The target was a YukD family type VII secretion protein from Bacillota, or possibly one domain of it.

Target sequence: MDERVLVEVYVPAAGKYLEILLPVQAQLRSLHIYVAQLLEQTWGLKENSLADCCWYLEQQDILPNFQLTVQEAGIRNGERIVLL

Starting nanobody, numbered sequentially along the chain: QVQLVESGGGLVQPGGSLRLSCAASGFTISDVSMGWYRQAPGKQRELVARFDYDGGIYYADSVKGRFTISGDNAKNTVYLQMNSLKPEDTAVYYCNAEERINPNVPIAVSYWGQGTQVTVSS

Backbone model:
């Protein structure tokens, strides 16, 4: 996993964000598991409170298919991903 | 609260030297990967030097032999010594920390400082 993109992951319900490096070849479904757990741990949220969120790609104005990889979804450096 | 504060930037003549500092708070610099990036106007931010907590050090080819990254764990501060500066080194320099819980997790949190301007001009 040599290539990564830097994204902003924002959770409106928490009013917080982190900047996260995502490997371009990984599927969004797999990455969401890690992203949700990381944010829950970092912010002290209840376990699995973010598990059912979807991703909204703000600059593209779409909800991507979770079976796509980061690269296939067109996610580039500077993408703002909103967890809804 | 994680905070990275860069200092030491300025205007310098070609061939000169500067030392940048990055004071970290909210975490211990030896627990994470620390690095310096730079961004010139109209260009993408690029990695300049990185210092992993396990001893790995990387330099971009354009700065190798001229720049040195180092750390002072007692001051929780990372440095970039920049020698033989060239006009193409002109950029905003950013301190960065990457935190990964363990090597099996494919993602990392990235923290950034506000940046310090380095201008190399005659």
């Amino acid at each position: 996993m040599d290539e990564r993109v830097l994204v902003e992951v924002y959770v409106p319900a928490a009013g917080k964000y982190l900047e996260i490096l995502l490997p371009v070849q990984a599927q969004l479904r797999s990455l969401h598991i890690y992203v949700a757990q990381l944010l829950e741990q970092t912010w002290g949220l209840k376990e699995n409170s973010l598990a059912d969120c979807c991703w909204y790609l703000e600059q593209q104005d779409i909800l991507p298919n979770f079976q796509l990889t980061v690269q296939e979804a067109g996610i580039r450096n500077g993408e703002r991903i909103v967890l809804l | 609260q994680v905070q990275l504060v860069e200092s030491g930037g300025g205007l310098v003549q070609p061939g000169g030297s500067l030392r940048l500092s990055c004071a970290a708070s909210g975490f211990t610099i030896s627990d994470v990967s620390m690095g310096w990036y730079r961004q010139a106007p109209g260009k993408q931010r690029e990695l300049v030097a990185r210092f992993d907590y396990d001893g790995g050090i990387y330099y971009a080819d354009s700065v190798k032999g001229r720049f040195t990254i180092s750390g002072d764990n007692a001051k929780n501060t990372v440095y970039l010594q920049m020698n033989s500066l060239k006009p193409e080194d002109t950029a905003v320099y950013y301190c960065n920390a990457e935190e990964r819980i363990n090597p099996n997790v494919p993602i990392a949190v990235s923290y950034w400082g506000q940046g310090t301007q380095v201008t190399v001009s005659s």

All structures were computer models, and the outcomes drawn from them were predictions, not measurements.

Trial 1 introduced V105->I, I107->M and S110->N into the binder's CDR3 loop and was predicted to boost binding. I107 had rested against the target's strand residue I20 and helix residues Y34, V35 and L38. The longer, flexible methionine gave up L38 but reached L22 and P23. N110 kept serine's backbone hydrogen bond with target E19, added another hydrogen bond to that residue and traded contact with L21 for L6. I105, like valine, lay against target Y34. No single replacement could be credited, and all three went forward in the incumbent, the best design so far.

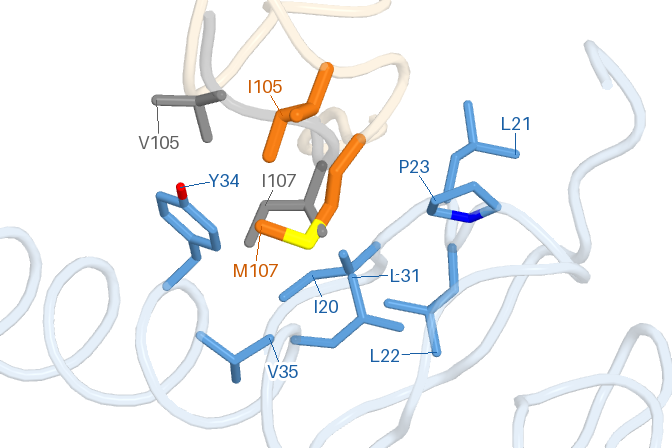
I107->M and V105->I near target I20, L22, P23, Y34 and V35, with old side chains gray, new ones orange and target residues blue. The close-ups each come from a single predicted structure, whose polar contacts are dashed; the text follows the consensus of the predictions, so the two can differ.

Trial 2 paired P106->E with V109->W and was predicted to diminish binding sharply. In the incumbent, P106 touched target P23, while V109 sat against L18 and L38, bridging strand and helix. The variant could not be placed reliably on the target, so its contacts were unknown. Tryptophan may have fitted poorly between the leucines, although the new charge at 106 could also have mattered.

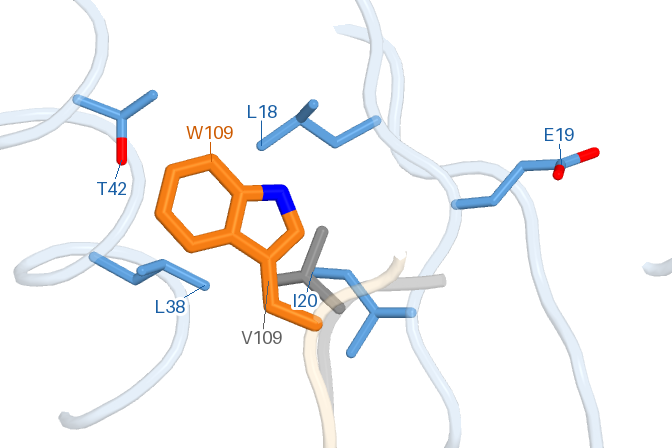
V109->W near target L18, I20 and L38.

In trial 3, N102->D, A108->M and V109->D greatly diminished predicted binding. Binder N102 had only grazed target Y34, whereas A108 lay against L21 and shared a backbone hydrogen bond with it. No dependable model of the complex emerged. A plausible liability was aspartate at 109, since a charged group is costly to bury among leucines.

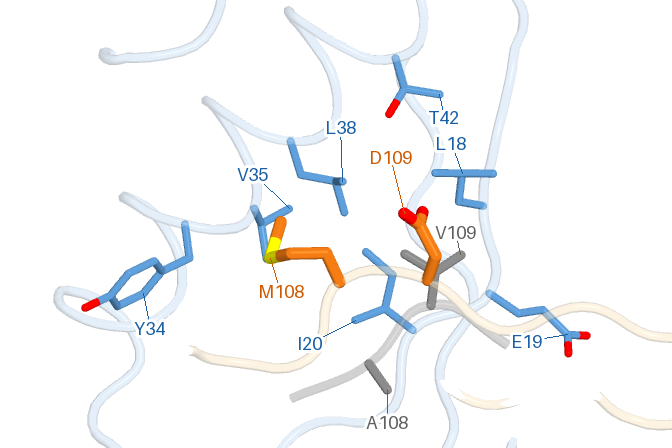
A108->M and V109->D near target L18, I20 and L38, with the variant laid onto the incumbent's pose.

Trial 4, with E98->G and N110->D, was predicted to diminish binding by a wide margin. Binder E98 had formed a salt bridge with target R4 and leaned on L21, and glycine had no side chain for either role. Aspartate at 110 would have brought a negative charge beside the target's acidic E19. Both explanations were inferences, as the variant's position on the target was uncertain.

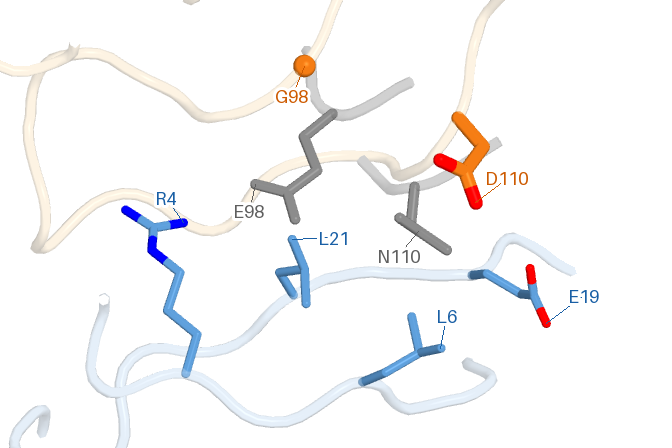
N110->D and E98->G near target R4, L6, E19 and L21.

Trial 5 combined E98->I, I105->N and A108->D, and predicted binding was heavily diminished. Isoleucine could not supply the salt bridge to target R4, asparagine made a nonpolar contact with Y34 polar, and aspartate put a charge where alanine had met L21. Without a trustworthy complex, these possible causes could not be separated.

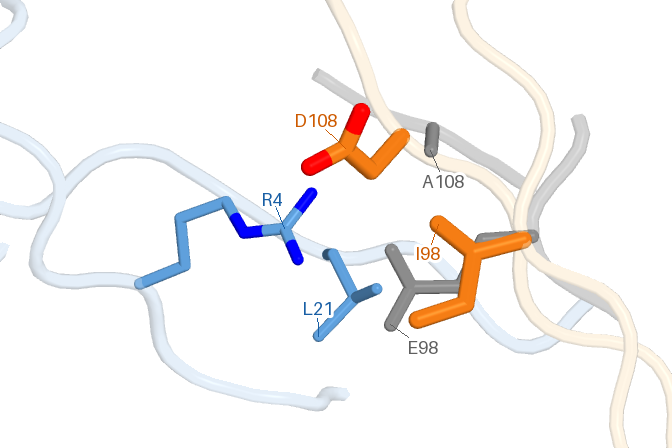
A108->D and E98->I near target R4 and L21, with the variant laid onto the incumbent's pose.

For trial 6, the replacements I105->V, N110->G and Y111->H were predicted to diminish binding severely. Valine restored the starting residue beside target Y34, and binder Y111 had only brushed L18. The modelling settled on no clear arrangement. Glycine was a reasonable suspect, because it removed the side chain that met target L6 and E19 and may have loosened the backbone pairing with E19.

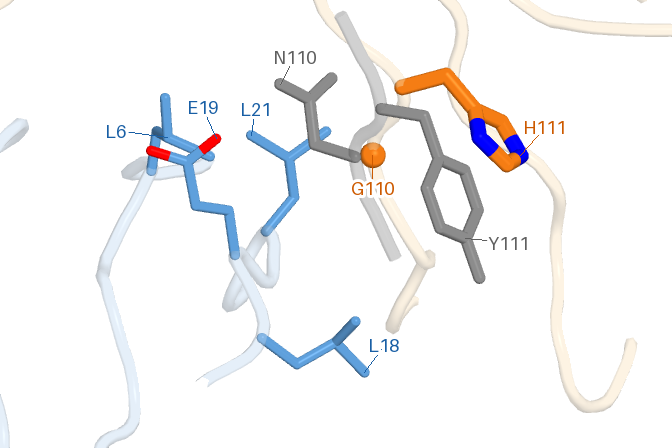
N110->G and Y111->H near target L6, L18, E19 and L21.

Trial 7 brought together I101->A, A108->W and N110->H, which were predicted to diminish binding substantially. Alanine shortened a binder side chain that had reached target L38. The other replacements put rings at the positions whose backbones paired with target L21 and E19. Lost helix contact or crowding along the strand might have been responsible, but no reliable complex was available to show which.

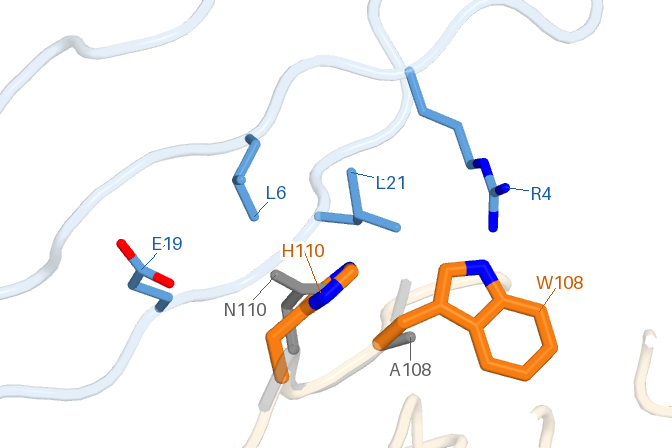
N110->H and A108->W near target R4, L6, E19 and L21.

With I105->V, M107->L and V109->P, trial 8 was predicted to diminish binding steeply. M107 had spanned target I20, L22, P23, Y34 and V35, a reach that the shorter, branched leucine might not have matched. Proline at 109 would have constrained the backbone between the binder residues bonded to the target strand. The variant's own contacts could not be established.

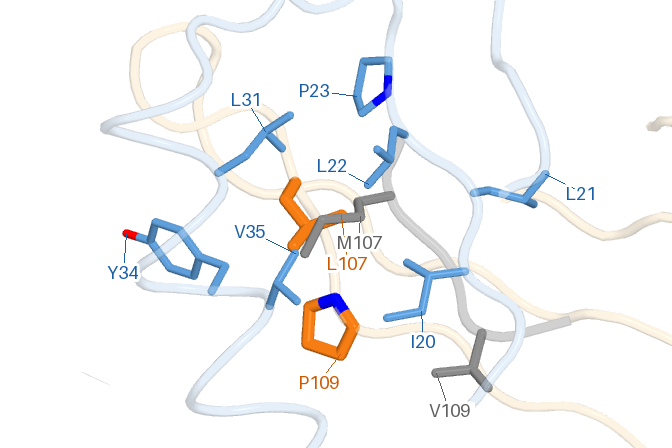
M107->L and V109->P near target I20, L22, P23, Y34 and V35.

Trial 9 tested I101->F and I105->V and was predicted to leave binding about the same. Where I101 had met only target L38, phenylalanine also reached Y34, Q37 and Q41. V105 still touched Y34, and binder M107 exchanged P23 for L38. The broader contact brought no net benefit, though the replacements might have offset each other. The incumbent was retained.

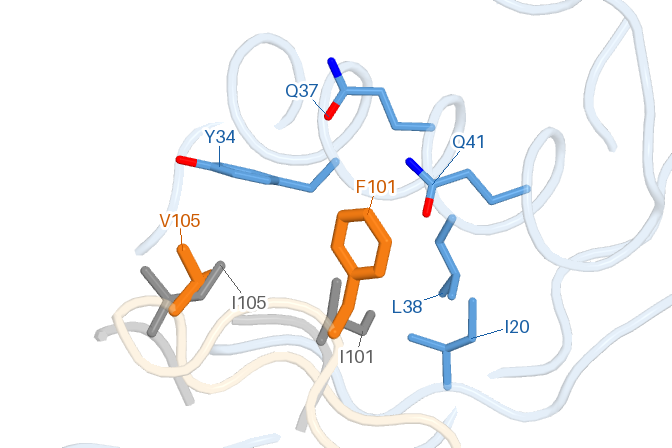
I101->F and I105->V near target Y34, Q37, L38 and Q41.

In trial 10, V32->A in CDR1 and N102->D in CDR3 were predicted to boost binding. Neither residue at binder position 32 touched the target consistently. D102 settled against target Y34, which asparagine had only skimmed. Meanwhile, binder A108 lost its packing against L21, and framework residue W112 lost a hydrogen bond to E19. These mixed changes did not clearly explain the gain. Both replacements joined the incumbent.

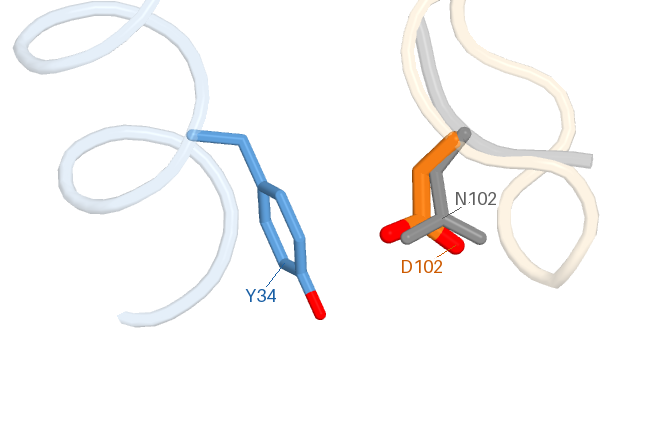
N102->D beside target Y34.

Trial 11 made the replacements A108->W and V109->S, greatly diminishing predicted binding. W108 kept the backbone bond with target L21 and lay against R4 and L21, but the small, polar S109 scarcely reached the L18 and L38 that valine had contacted. Binder Y111 gained contact with L18 and W112 regained its bond to E19, while D102 left Y34 and M107 left P23. The added contacts apparently could not offset the losses, of which the nonpolar contact at 109 was a likely contributor.

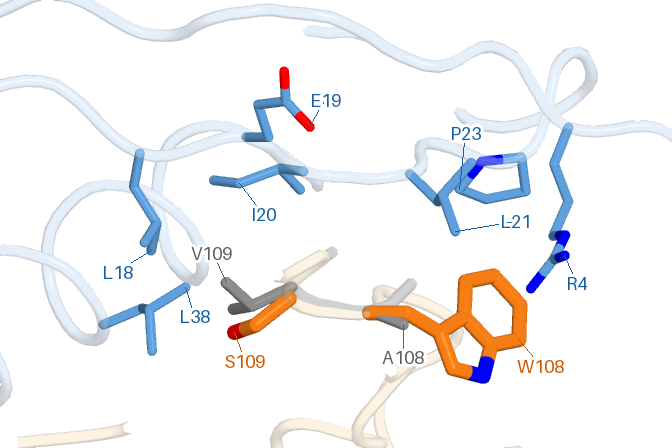
A108->W and V109->S near target R4, L18, L21 and L38.

Trial 12 carried E99->V, I101->V and P106->R and was predicted to boost binding. Proline had touched target P23. Arginine instead lay along D2 and R4, hydrogen bonding to the backbone of D2 in a target loop and, through its own backbone, to R4. These bonds may have outweighed the repulsion between the two arginines. Binder position 99 still made no consistent contact, and V101 kept target L38. Binder A108 regained its packing against L21, while M107 lost P23. All three replacements were carried into the incumbent.

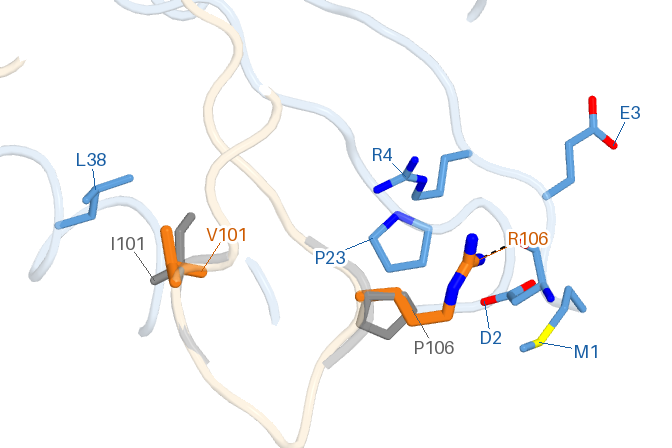
P106->R and I101->V near target D2, R4, P23 and L38.

Trial 13, comprising D102->S, R106->P and N110->S, was predicted to diminish binding. S102 still met target Y34, but proline returned to P23 and gave up the bonds to D2 and R4. S110 kept the backbone pairing with target E19 while losing the additional hydrogen bond and the contact with L6. The result was consistent with a useful role for R106, without isolating it.

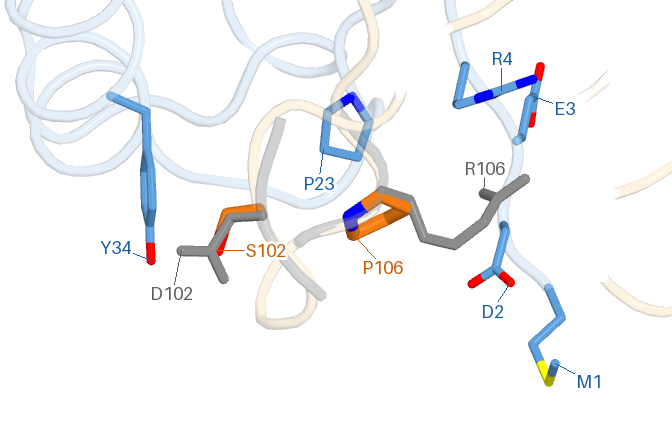
R106->P and D102->S near target D2, R4, P23 and Y34.

In trial 14, D102->R and N110->I left predicted binding essentially unchanged. Arginine touched target Y34 as aspartate had, suggesting that a negative charge was not required there. I110 lost asparagine's additional hydrogen bond to target E19 but kept the backbone bond and lay against L6, E19 and L21. Nonpolar contact may have compensated for the lost bond. The incumbent stayed.

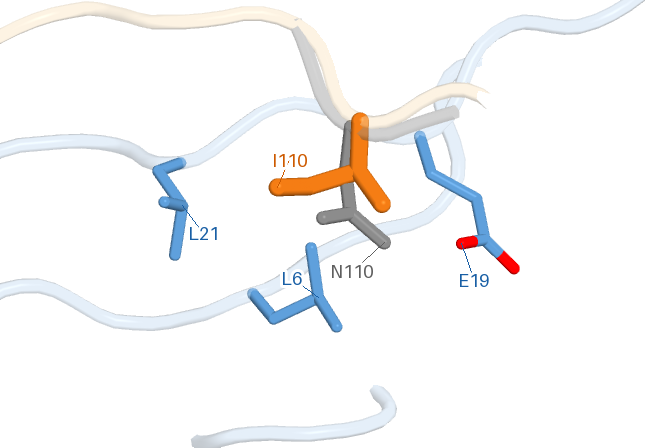
N110->I near target L6, E19 and L21.

Trial 15 joined E98->Y with V109->Y and was predicted to diminish binding drastically. Tyrosine at 98 lacked the charge for a salt bridge with target R4, and at 109 it asked L18 and L38 to accommodate a large ring. Either could have been disruptive, but the modelled placement was too uncertain to tell.

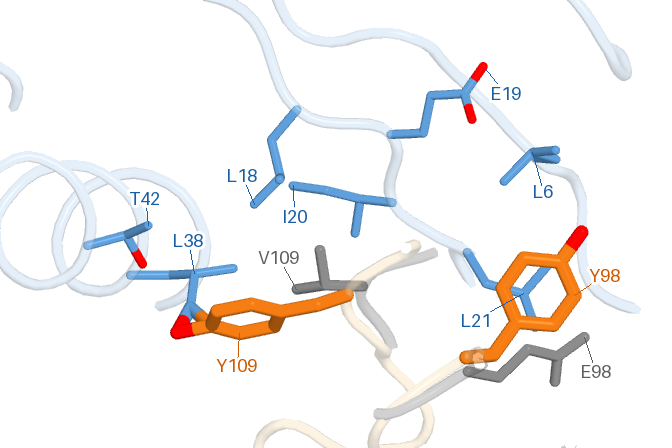
V109->Y and E98->Y near target L18, L21 and L38.

Trial 16 applied D102->E, I105->V and V109->I, and predicted binding was strongly diminished. E102 lost steady contact with the target, where aspartate had met Y34. V105 kept Y34 but missed L31, which I105 reached in this incumbent. I109 touched target L18 and L38 just as valine had. A looser hold on the helix may have contributed, but the contacts did not explain so large a drop.

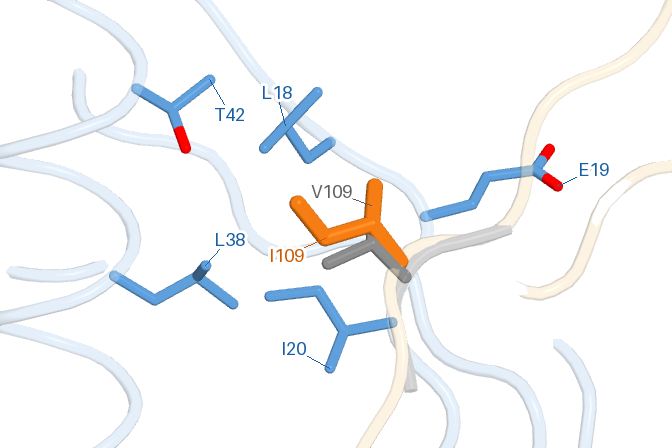
V109->I near target L18, I20 and L38.

The best design overall came from trial 12 and carried V32->A, E99->V, I101->V, N102->D, V105->I, P106->R, I107->M and S110->N. It was predicted to boost binding greatly over the starting nanobody, with moderate confidence in the modelled interface.

Final sequence: QVQLVESGGGLVQPGGSLRLSCAASGFTISDASMGWYRQAPGKQRELVARFDYDGGIYYADSVKGRFTISGDNAKNTVYLQMNSLKPEDTAVYYCNAEVRVDPNIRMAVNYWGQGTQVTVSS

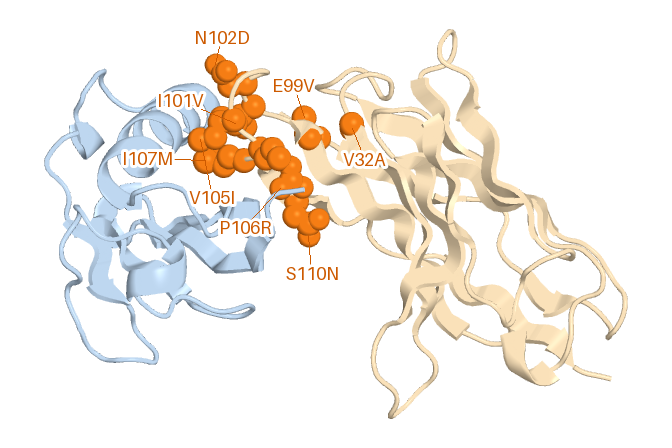
The final complex, with the target pale blue, the binder pale orange and side chains that differ from the start as orange spheres.

The predictions favored a CDR3 that paired its backbone with the target strand, through binder positions 108 and 110 to L21 and E19, while covering the neighboring helix with nonpolar side chains. M107 bridged strand and helix, V109 met L18 and L38, I105 met L31 and Y34, and V101 met L38. Around these, the favored binder residues were an acidic E98 opposite target R4, a small A108, R106 bonding to D2 and R4, and D102 against Y34, although arginine also appeared tolerated at 102. Position 110 accommodated asparagine or isoleucine, both of which reached target L6.

The predictions argued against removing the acid at 98, enlarging or charging A108, replacing V109 even with isoleucine, or putting aspartate, glycine or histidine at 110. Every such variant fared far worse, but each carried several replacements, so these warnings rested on patterns across trials and not on isolated effects.